Sequence variants of a minibinder against a Vibrionaceae CSD domain-containing protein

The starting design was an 88-residue minibinder modelled with its β-sheet against the strands of a CSD domain-containing protein from Vibrionaceae. All structures and outcomes described here were computed, and none was measured.

Target sequence: MISHTGIIRSYNPTNRTGLITCDLGGDIRFFGANIASQGQPVSGSLVEFDMDDSSNSLQAVKIRFV

Starting design: SVTLADAKRAFLERLPDRLRSVRAVHDARDRILYVFFRLKDGGIAGFMVELRSDGDVDVGFSESARVFSESEKRTLVEIALEFLRRLN

Predicted complex (target, then binder):
């Protein structure tokens, strides 16, 4: 099982999309629907997540606040 | 000059009883430092600091950073800002 760690860089609540900065570098897009924890995504939140590359673009899924 | 490795070492030296290891990601363009801690108790914590062009500072701590006292949080932010300001 591979899990990744990052910090929420930004979240736009109007369109429910955001970016996570990964601890190994780089940003990954996420959608609010893929948050699996209770709470709101705010800048500075630490998260664990899975990467999903099943579409044309890589995204974070199963996002869990830490 | 100050490097990212110097910043990581400063975190470890200031909170040696709390921190097992530190990772950091620097966004030089937007002047943001993202800091990731592995804690000696087995948990993780993190925070980000942004130094805006007008001089304002934005800080965001993870929920897991509740393990740090307010004084400890202030120390962590000061270290991050020292790094960010020296690359100005």
């Amino acid at each position: 099982m591979i899990s990744h760690t990052g910090i929420i860089r930004s979240y736009n609540p109007t369109n429910r999309t955001g970016l996570i900065t990964c601890d190994l570098g780089g940003d990954i897009r996420f959608f609010g629907a893929n948050i699996a924890s209770q709470g709101q995504p705010v800048s500075g939140s630490l998260v664990e997540f899975d990467m999903d590359d099943s579409s044309n673009s890589l995204q974070a899924v199963k996002i869990r606040f830490v | 000059s100050v490097t990212l490795a110097d910043a990581k070492r400063a975190f470890l030296e200031r909170l040696p009883d709390r921190l097992r290891s530190v990772r950091a990601v620097h966004d030089a363009r937007d002047r943001i430092l993202y800091v990731f801690f592995r804690l000696k108790d087995g948990g993780i914590a993190g925070f980000m600091v942004e130094l805006r062009s007008d001089g304002d500072v934005d800080v965001g701590f993870s929920e897991s950073a509740r393990v740090f006292s307010e004084s400890e949080k202030r120390t962590l932010v000061e270290i991050a800002l020292e790094f960010l300001r020296r690359l100005n």

At the centre of the interface, binder Tyr34, Phe36 and Met48 surrounded target Ile7. On one side, binder Arg23 and Val25 met target Asp23, while binder Asp27 and Asp30 paired with target Arg9. On the other, binder Ile44, Ser62 and Ser64 covered target Gly44, Leu46, Glu48 and Val66. Each trial was compared with the parent sequence, the best design up to that point.

Trial 1. A45L+E63L+S64Y replaced binder Ala45 and Glu63, which grazed target Leu46 and Val66 respectively, and Ser64, which hydrogen-bonded to the Val66 backbone. After these changes, the binder was predicted to bind more loosely. No reliable complex emerged; the bulky tyrosine may have crowded Val66, but its effect was not isolated.

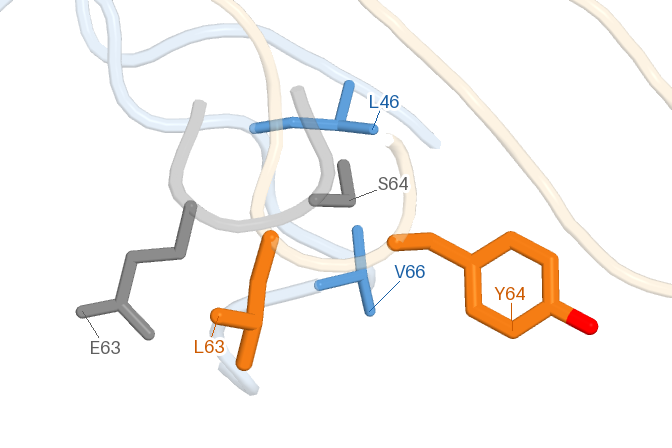
Binder changes S64Y+E63L near target Leu46 and Val66, with old side chains in gray, new ones in orange and target residues in blue. Only one of the repeated predictions is pictured each time, with dashes for its possible hydrogen bonds; the text follows the consensus of the predictions, so the two can differ.

Trial 2. V25E+D27Q+D30M replaced binder Val25, which rested on target Thr21 and Asp23, and both aspartates paired with target Arg9. For this variant, predicted affinity fell sharply. The binder could not be placed with confidence. Loss of the salt bridges and repulsion between Glu25 and target Asp23 were both plausible causes.

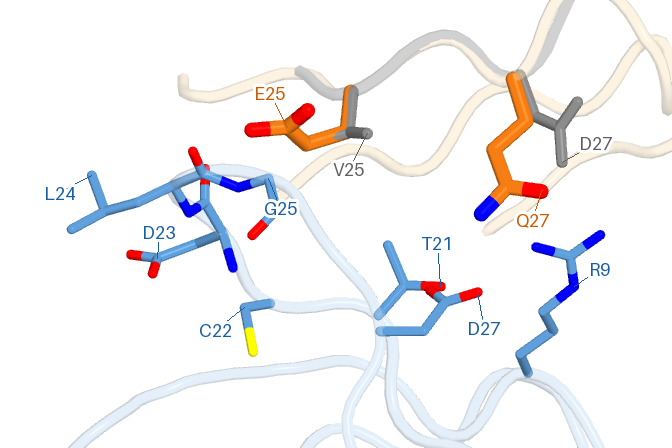
V25E+D27Q, overlaid on the parent pose, near target Arg9, Thr21 and Asp23.

Trial 3. S62L altered a binder loop residue that lay against target Leu46 and shared a backbone hydrogen bond with target Gly44. The computed call was much worse. No dependable pose was found, suggesting that leucine was too large to let the two backbones meet.

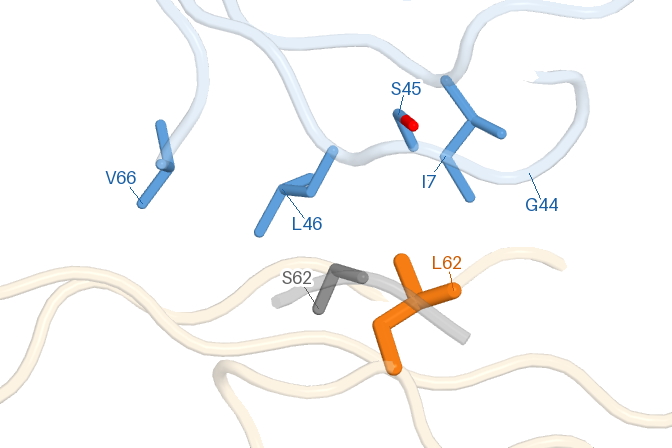
S62L beside target Gly44, Ser45 and Leu46.

Trial 4. R23N+F36N replaced binder Arg23, salt-bridged to target Asp23, and Phe36, which spanned target Thr5, Gly6, Ile7, Asp23 and Leu46. After these changes, the binder was expected to bind far more loosely. Its position became uncertain. A small amide probably could not cover the surface beneath the ring, although the lost charge may also have mattered.

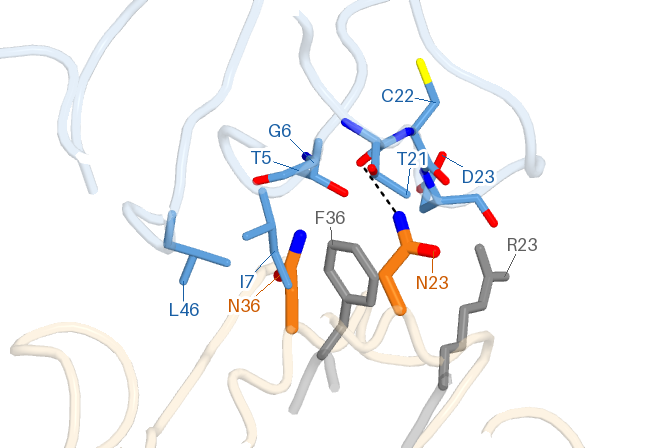
F36N+R23N with target Gly6, Ile7, Asp23 and Leu46.

Trial 5. R23Y+Y34D changed binder Arg23, which touched target Asp23 and Leu24, and Tyr34, which lay over target Ile7, Arg9 and Thr21. Modelled affinity dropped steeply, and no convincing complex was obtained. Burying a carboxylate beside Ile7 was a likely penalty, inseparable here from the loss of the arginine.

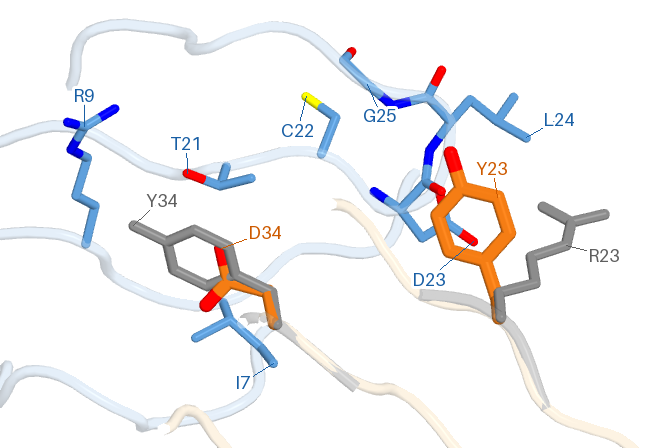
Y34D+R23Y, overlaid on the parent pose, near target Ile7, Arg9 and Asp23.

Trial 6. Y34F removed the hydroxyl from the binder's second-strand tyrosine, which contacted target Ile7, Arg9 and Thr21. The predicted call was much better, and this variant replaced the starting design as the parent sequence. Phe34 kept the same partners, so the contacts alone did not explain the gain. The hydroxyl may have been buried without a compensating hydrogen bond.

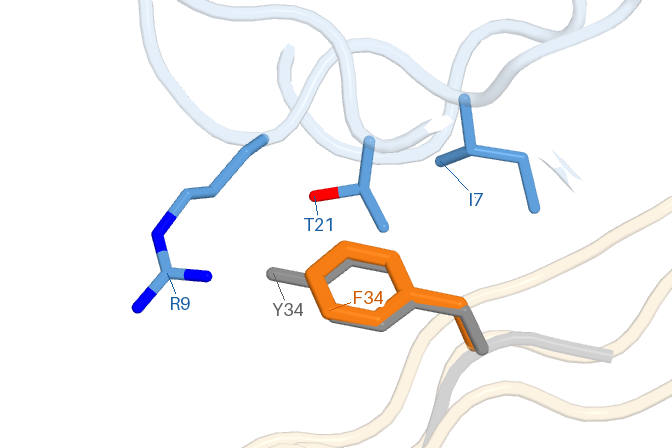
Y34F against target Ile7, Arg9 and Thr21.

Trial 7. R23H+F47W replaced binder Arg23, now resting on target Asp23 and Leu24 without a salt bridge, and Phe47, which brushed target Ile7. After these changes, the binder was predicted to bind much more weakly. His23 hydrogen-bonded to the Asp23 backbone but left Leu24, and Trp47 remained marginal. Binder Met48 lost target Ile7 and Ser64 lost part of its hold on target Val66, suggesting a shift across the interface.

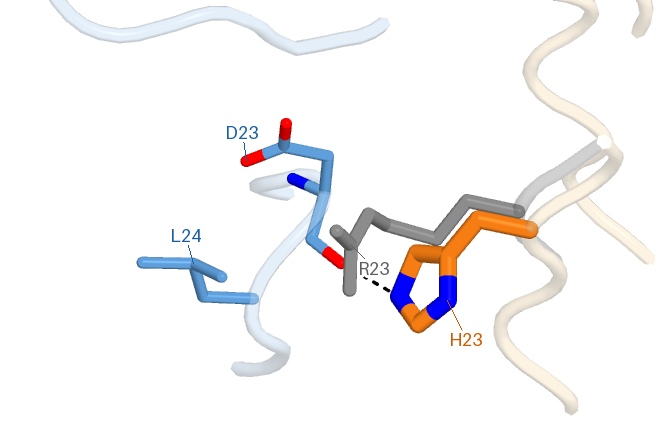
R23H beside target Asp23 and Leu24.

Trial 8. D27E+E63H lengthened binder Asp27, a salt-bridge partner of target Arg9, and replaced Glu63 at the fringe of target Val66. For this variant, computed affinity fell greatly, and the pose was unresolved. The salt bridge may have needed aspartate's shorter reach, but the histidine could equally have been responsible.

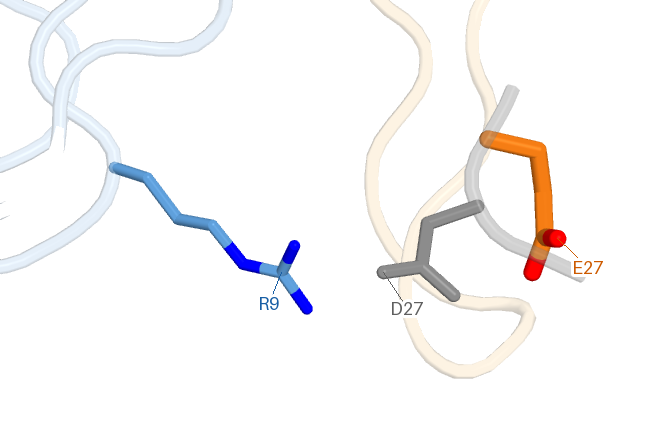
D27E with target Arg9.

Trial 9. I44D+M48Q altered two third-strand binder residues: Ile44, against target Leu46 and Val66, and Met48, against target Ile7, Ser43 and Gly44. The modelled call was far worse, with no trustworthy placement. Both changes put polar groups on largely nonpolar surface, and target Glu48 may also have repelled the new aspartate.

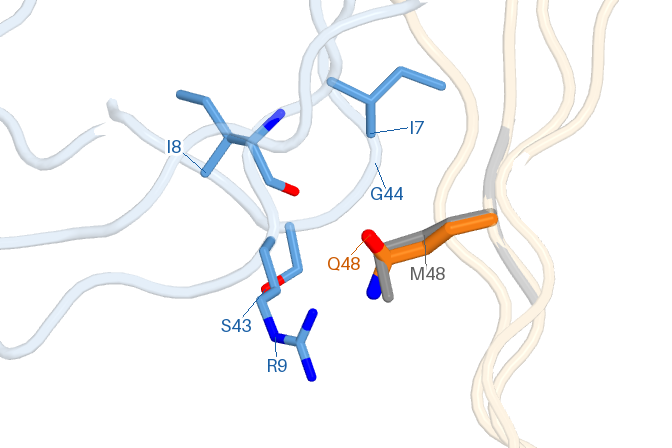
M48Q near target Ile7, Ser43 and Gly44.

Trial 10. G60T+S64N enlarged binder Gly60, which skimmed target Ser43 and Gly44, and Ser64, which hydrogen-bonded to target Val66. After these changes, looser binding was predicted. Thr60 pressed on Gly44, but Asn64 made no lasting contact. The backbone bond from binder Ser62 to Gly44 disappeared, and binder Phe36 and Met48 lost some packing, so the added bulk may have propped this edge open.

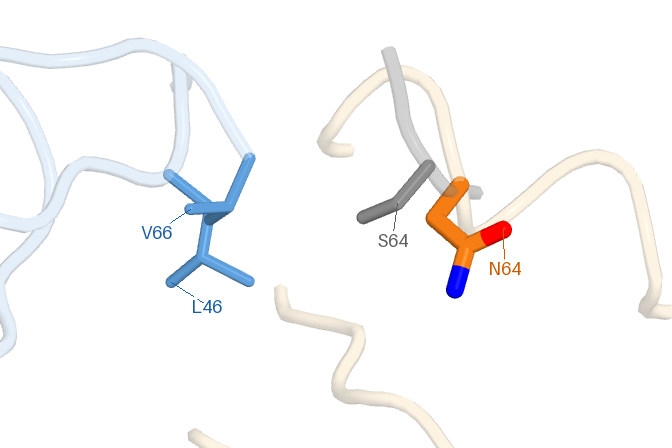
S64N near target Leu46 and Val66.

Trial 11. V25A+G46S+M48I changed binder Val25, on target Thr21, Asp23 and Gly25; binder Gly46, lightly touching target Ile7, Gly44 and Leu46; and binder Met48, on target Ile7, Ser43 and Gly44. Predicted affinity fell far below that of the parent sequence. No clear binding mode remained. Alanine may have left a gap, while serine and β-branched isoleucine may have fitted poorly around Ile7.

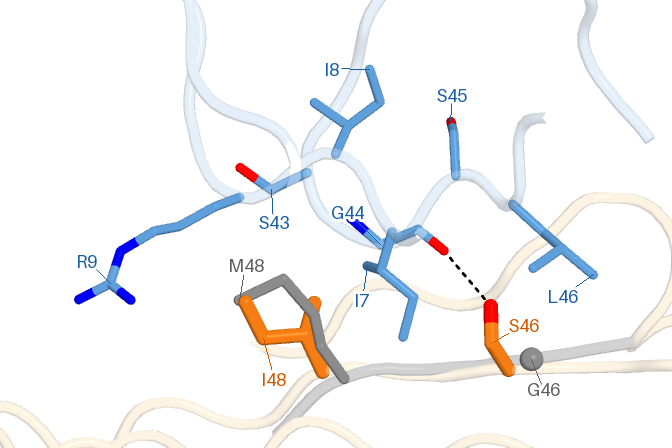
M48I+G46S with target Ile7, Ser43, Gly44 and Leu46.

Trial 12. R23V+V25H+F47T replaced binder Arg23 and Val25, both against target Asp23, and Phe47, at the margin of target Ile7. The computed call was worse. His25 hydrogen-bonded to the Asp23 backbone but gave up target Thr21 and Gly25, while Val23 and Thr47 only grazed the target. Binder Met48 traded target Ile7 for Arg9. The new bond apparently did not repay the lost packing.

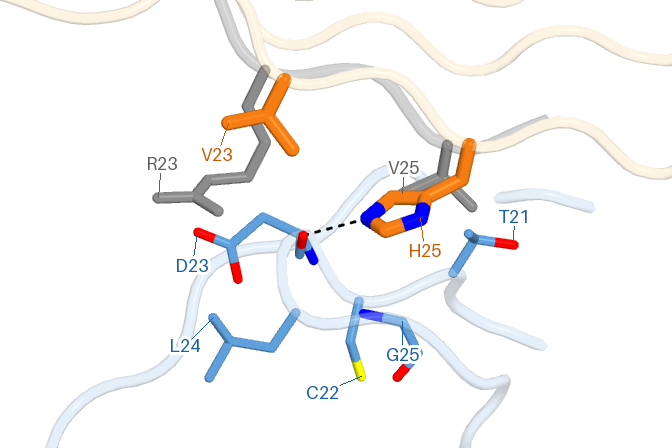
V25H+R23V near target Thr21, Asp23 and Leu24.

Trial 13. F37L+I44R changed binder Phe37, which had no persistent target contact, and Ile44, which lay on target Leu46 and Val66. After these changes, the binder was predicted to bind more tightly, and both were carried forward. Arg44 kept Val66 and formed a salt bridge with target Glu48, while Leu37 stayed off the interface. Binder Ser62 gained target Ser45, although Ser64 lost some contact with Val66. The charge pair was a plausible explanation, but neither change was tested alone.

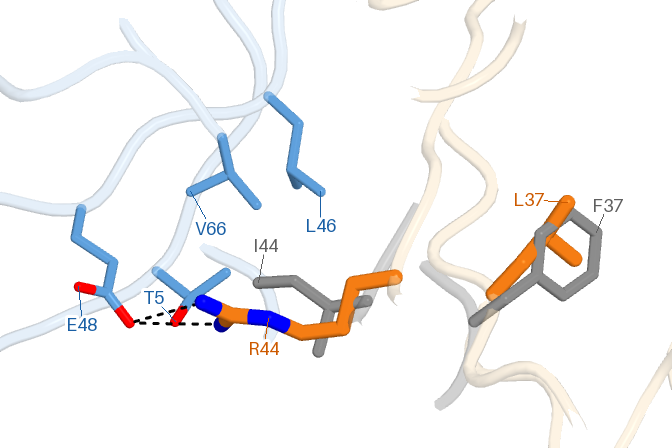
I44R+F37L with target Leu46, Glu48 and Val66.

Trial 14. F36P+A45G removed the binder ring covering target Thr5, Gly6, Ile7, Asp23 and Leu46, and trimmed Ala45, which scarcely reached Leu46. For this variant, expected affinity fell sharply, and no reliable pose was found. Beyond the lost aromatic surface, proline and glycine both suit β-strands poorly and may have destabilized the sheet.

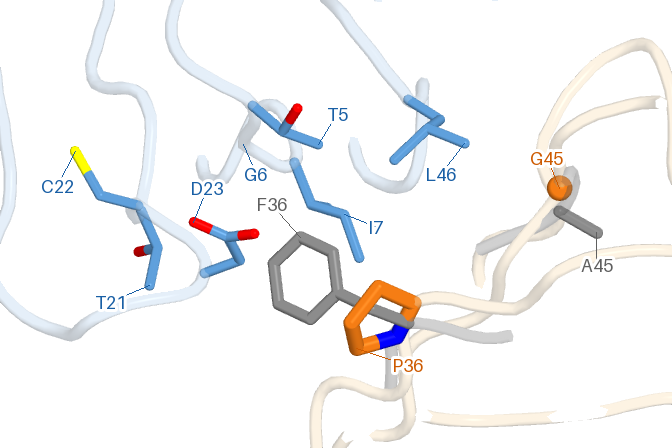
F36P+A45G, overlaid on the parent pose, near target Gly6, Ile7 and Leu46.

Trial 15. V2M+A24L+L87V altered binder residues in the N-terminal loop, first strand and third helix, none in steady contact with the target. The predicted call was better, and all three changes joined the parent sequence. The new residues also stayed off the interface, so contacts did not explain the result; improved packing within the binder was one possibility.

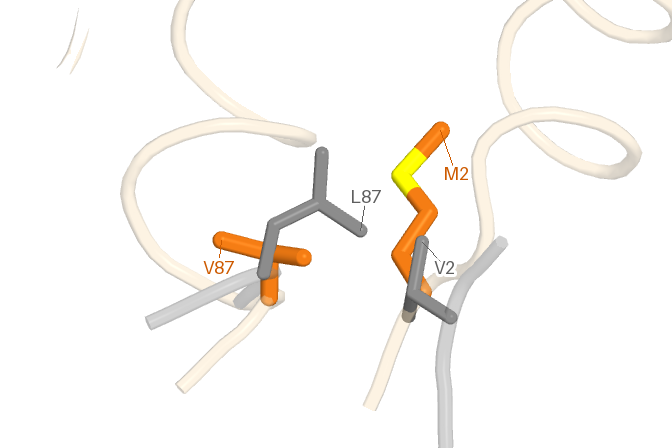
V2M+L87V, with no target residue close enough to be drawn.

Trial 16. V25P+R44I+S64N replaced binder Val25, on target Thr21 and Asp23; binder Arg44, paired with target Glu48; and binder Ser64, hydrogen-bonded to target Val66. After these changes, the binder was predicted to bind far more loosely. Ile44 regained target Leu46 but lost the salt bridge, and Pro25 and Asn64 made only glancing contacts. Binder Asp27, Met48 and Ser62 parted from target Arg9, Ile7 and Ser45, respectively. Proline may have distorted the first strand, adding to losses at the opposite edge.

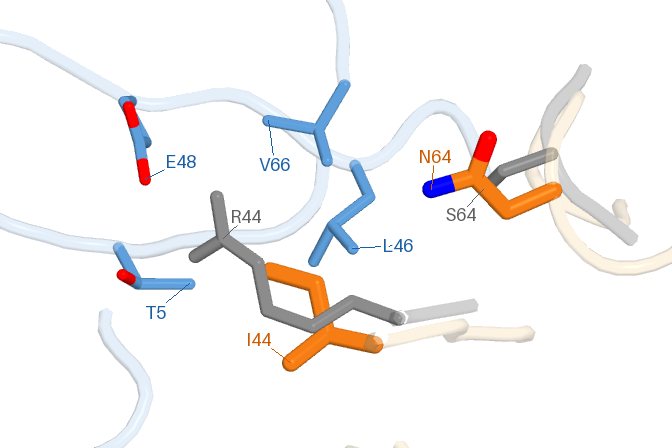
R44I+S64N near target Leu46, Glu48 and Val66.

The best design overall came from trial 15 and carried V2M+A24L+Y34F+F37L+I44R+L87V. It was predicted to bind far better than the starting design, with a confidently modelled interface.

Final design: SMTLADAKRAFLERLPDRLRSVRLVHDARDRILFVFLRLKDGGRAGFMVELRSDGDVDVGFSESARVFSESEKRTLVEIALEFLRRVN

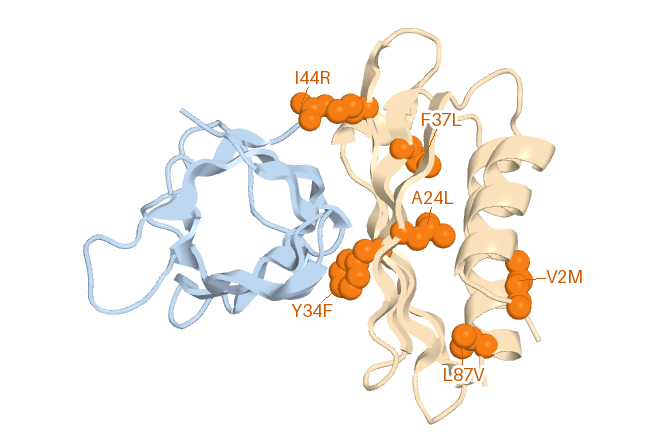
The final complex, with the target in pale blue, the binder in pale orange and side chains differing from the start as orange spheres.

The predictions favored a nonpolar centre around target Ile7, formed by binder Phe34, Phe36 and a flexible Met48. Phenylalanine over tyrosine at position 34 was the only gain traced to a single change. At the rim, they favored complementary charges: binder Asp27 and Asp30 for target Arg9, and binder Arg44 for target Glu48. Binder Arg23 and Val25 provided packing around target Asp23, while small serines at binder positions 62 and 64 allowed hydrogen bonds to the backbone of target Gly44 and Val66.

The predictions disfavored leucine at binder position 62. On the less direct evidence of combined changes, they also argued against polar side chains in the centre, acidic ones near target Asp23 or Glu48, added bulk at binder positions 46, 60 and 64, and proline in the contacting strands.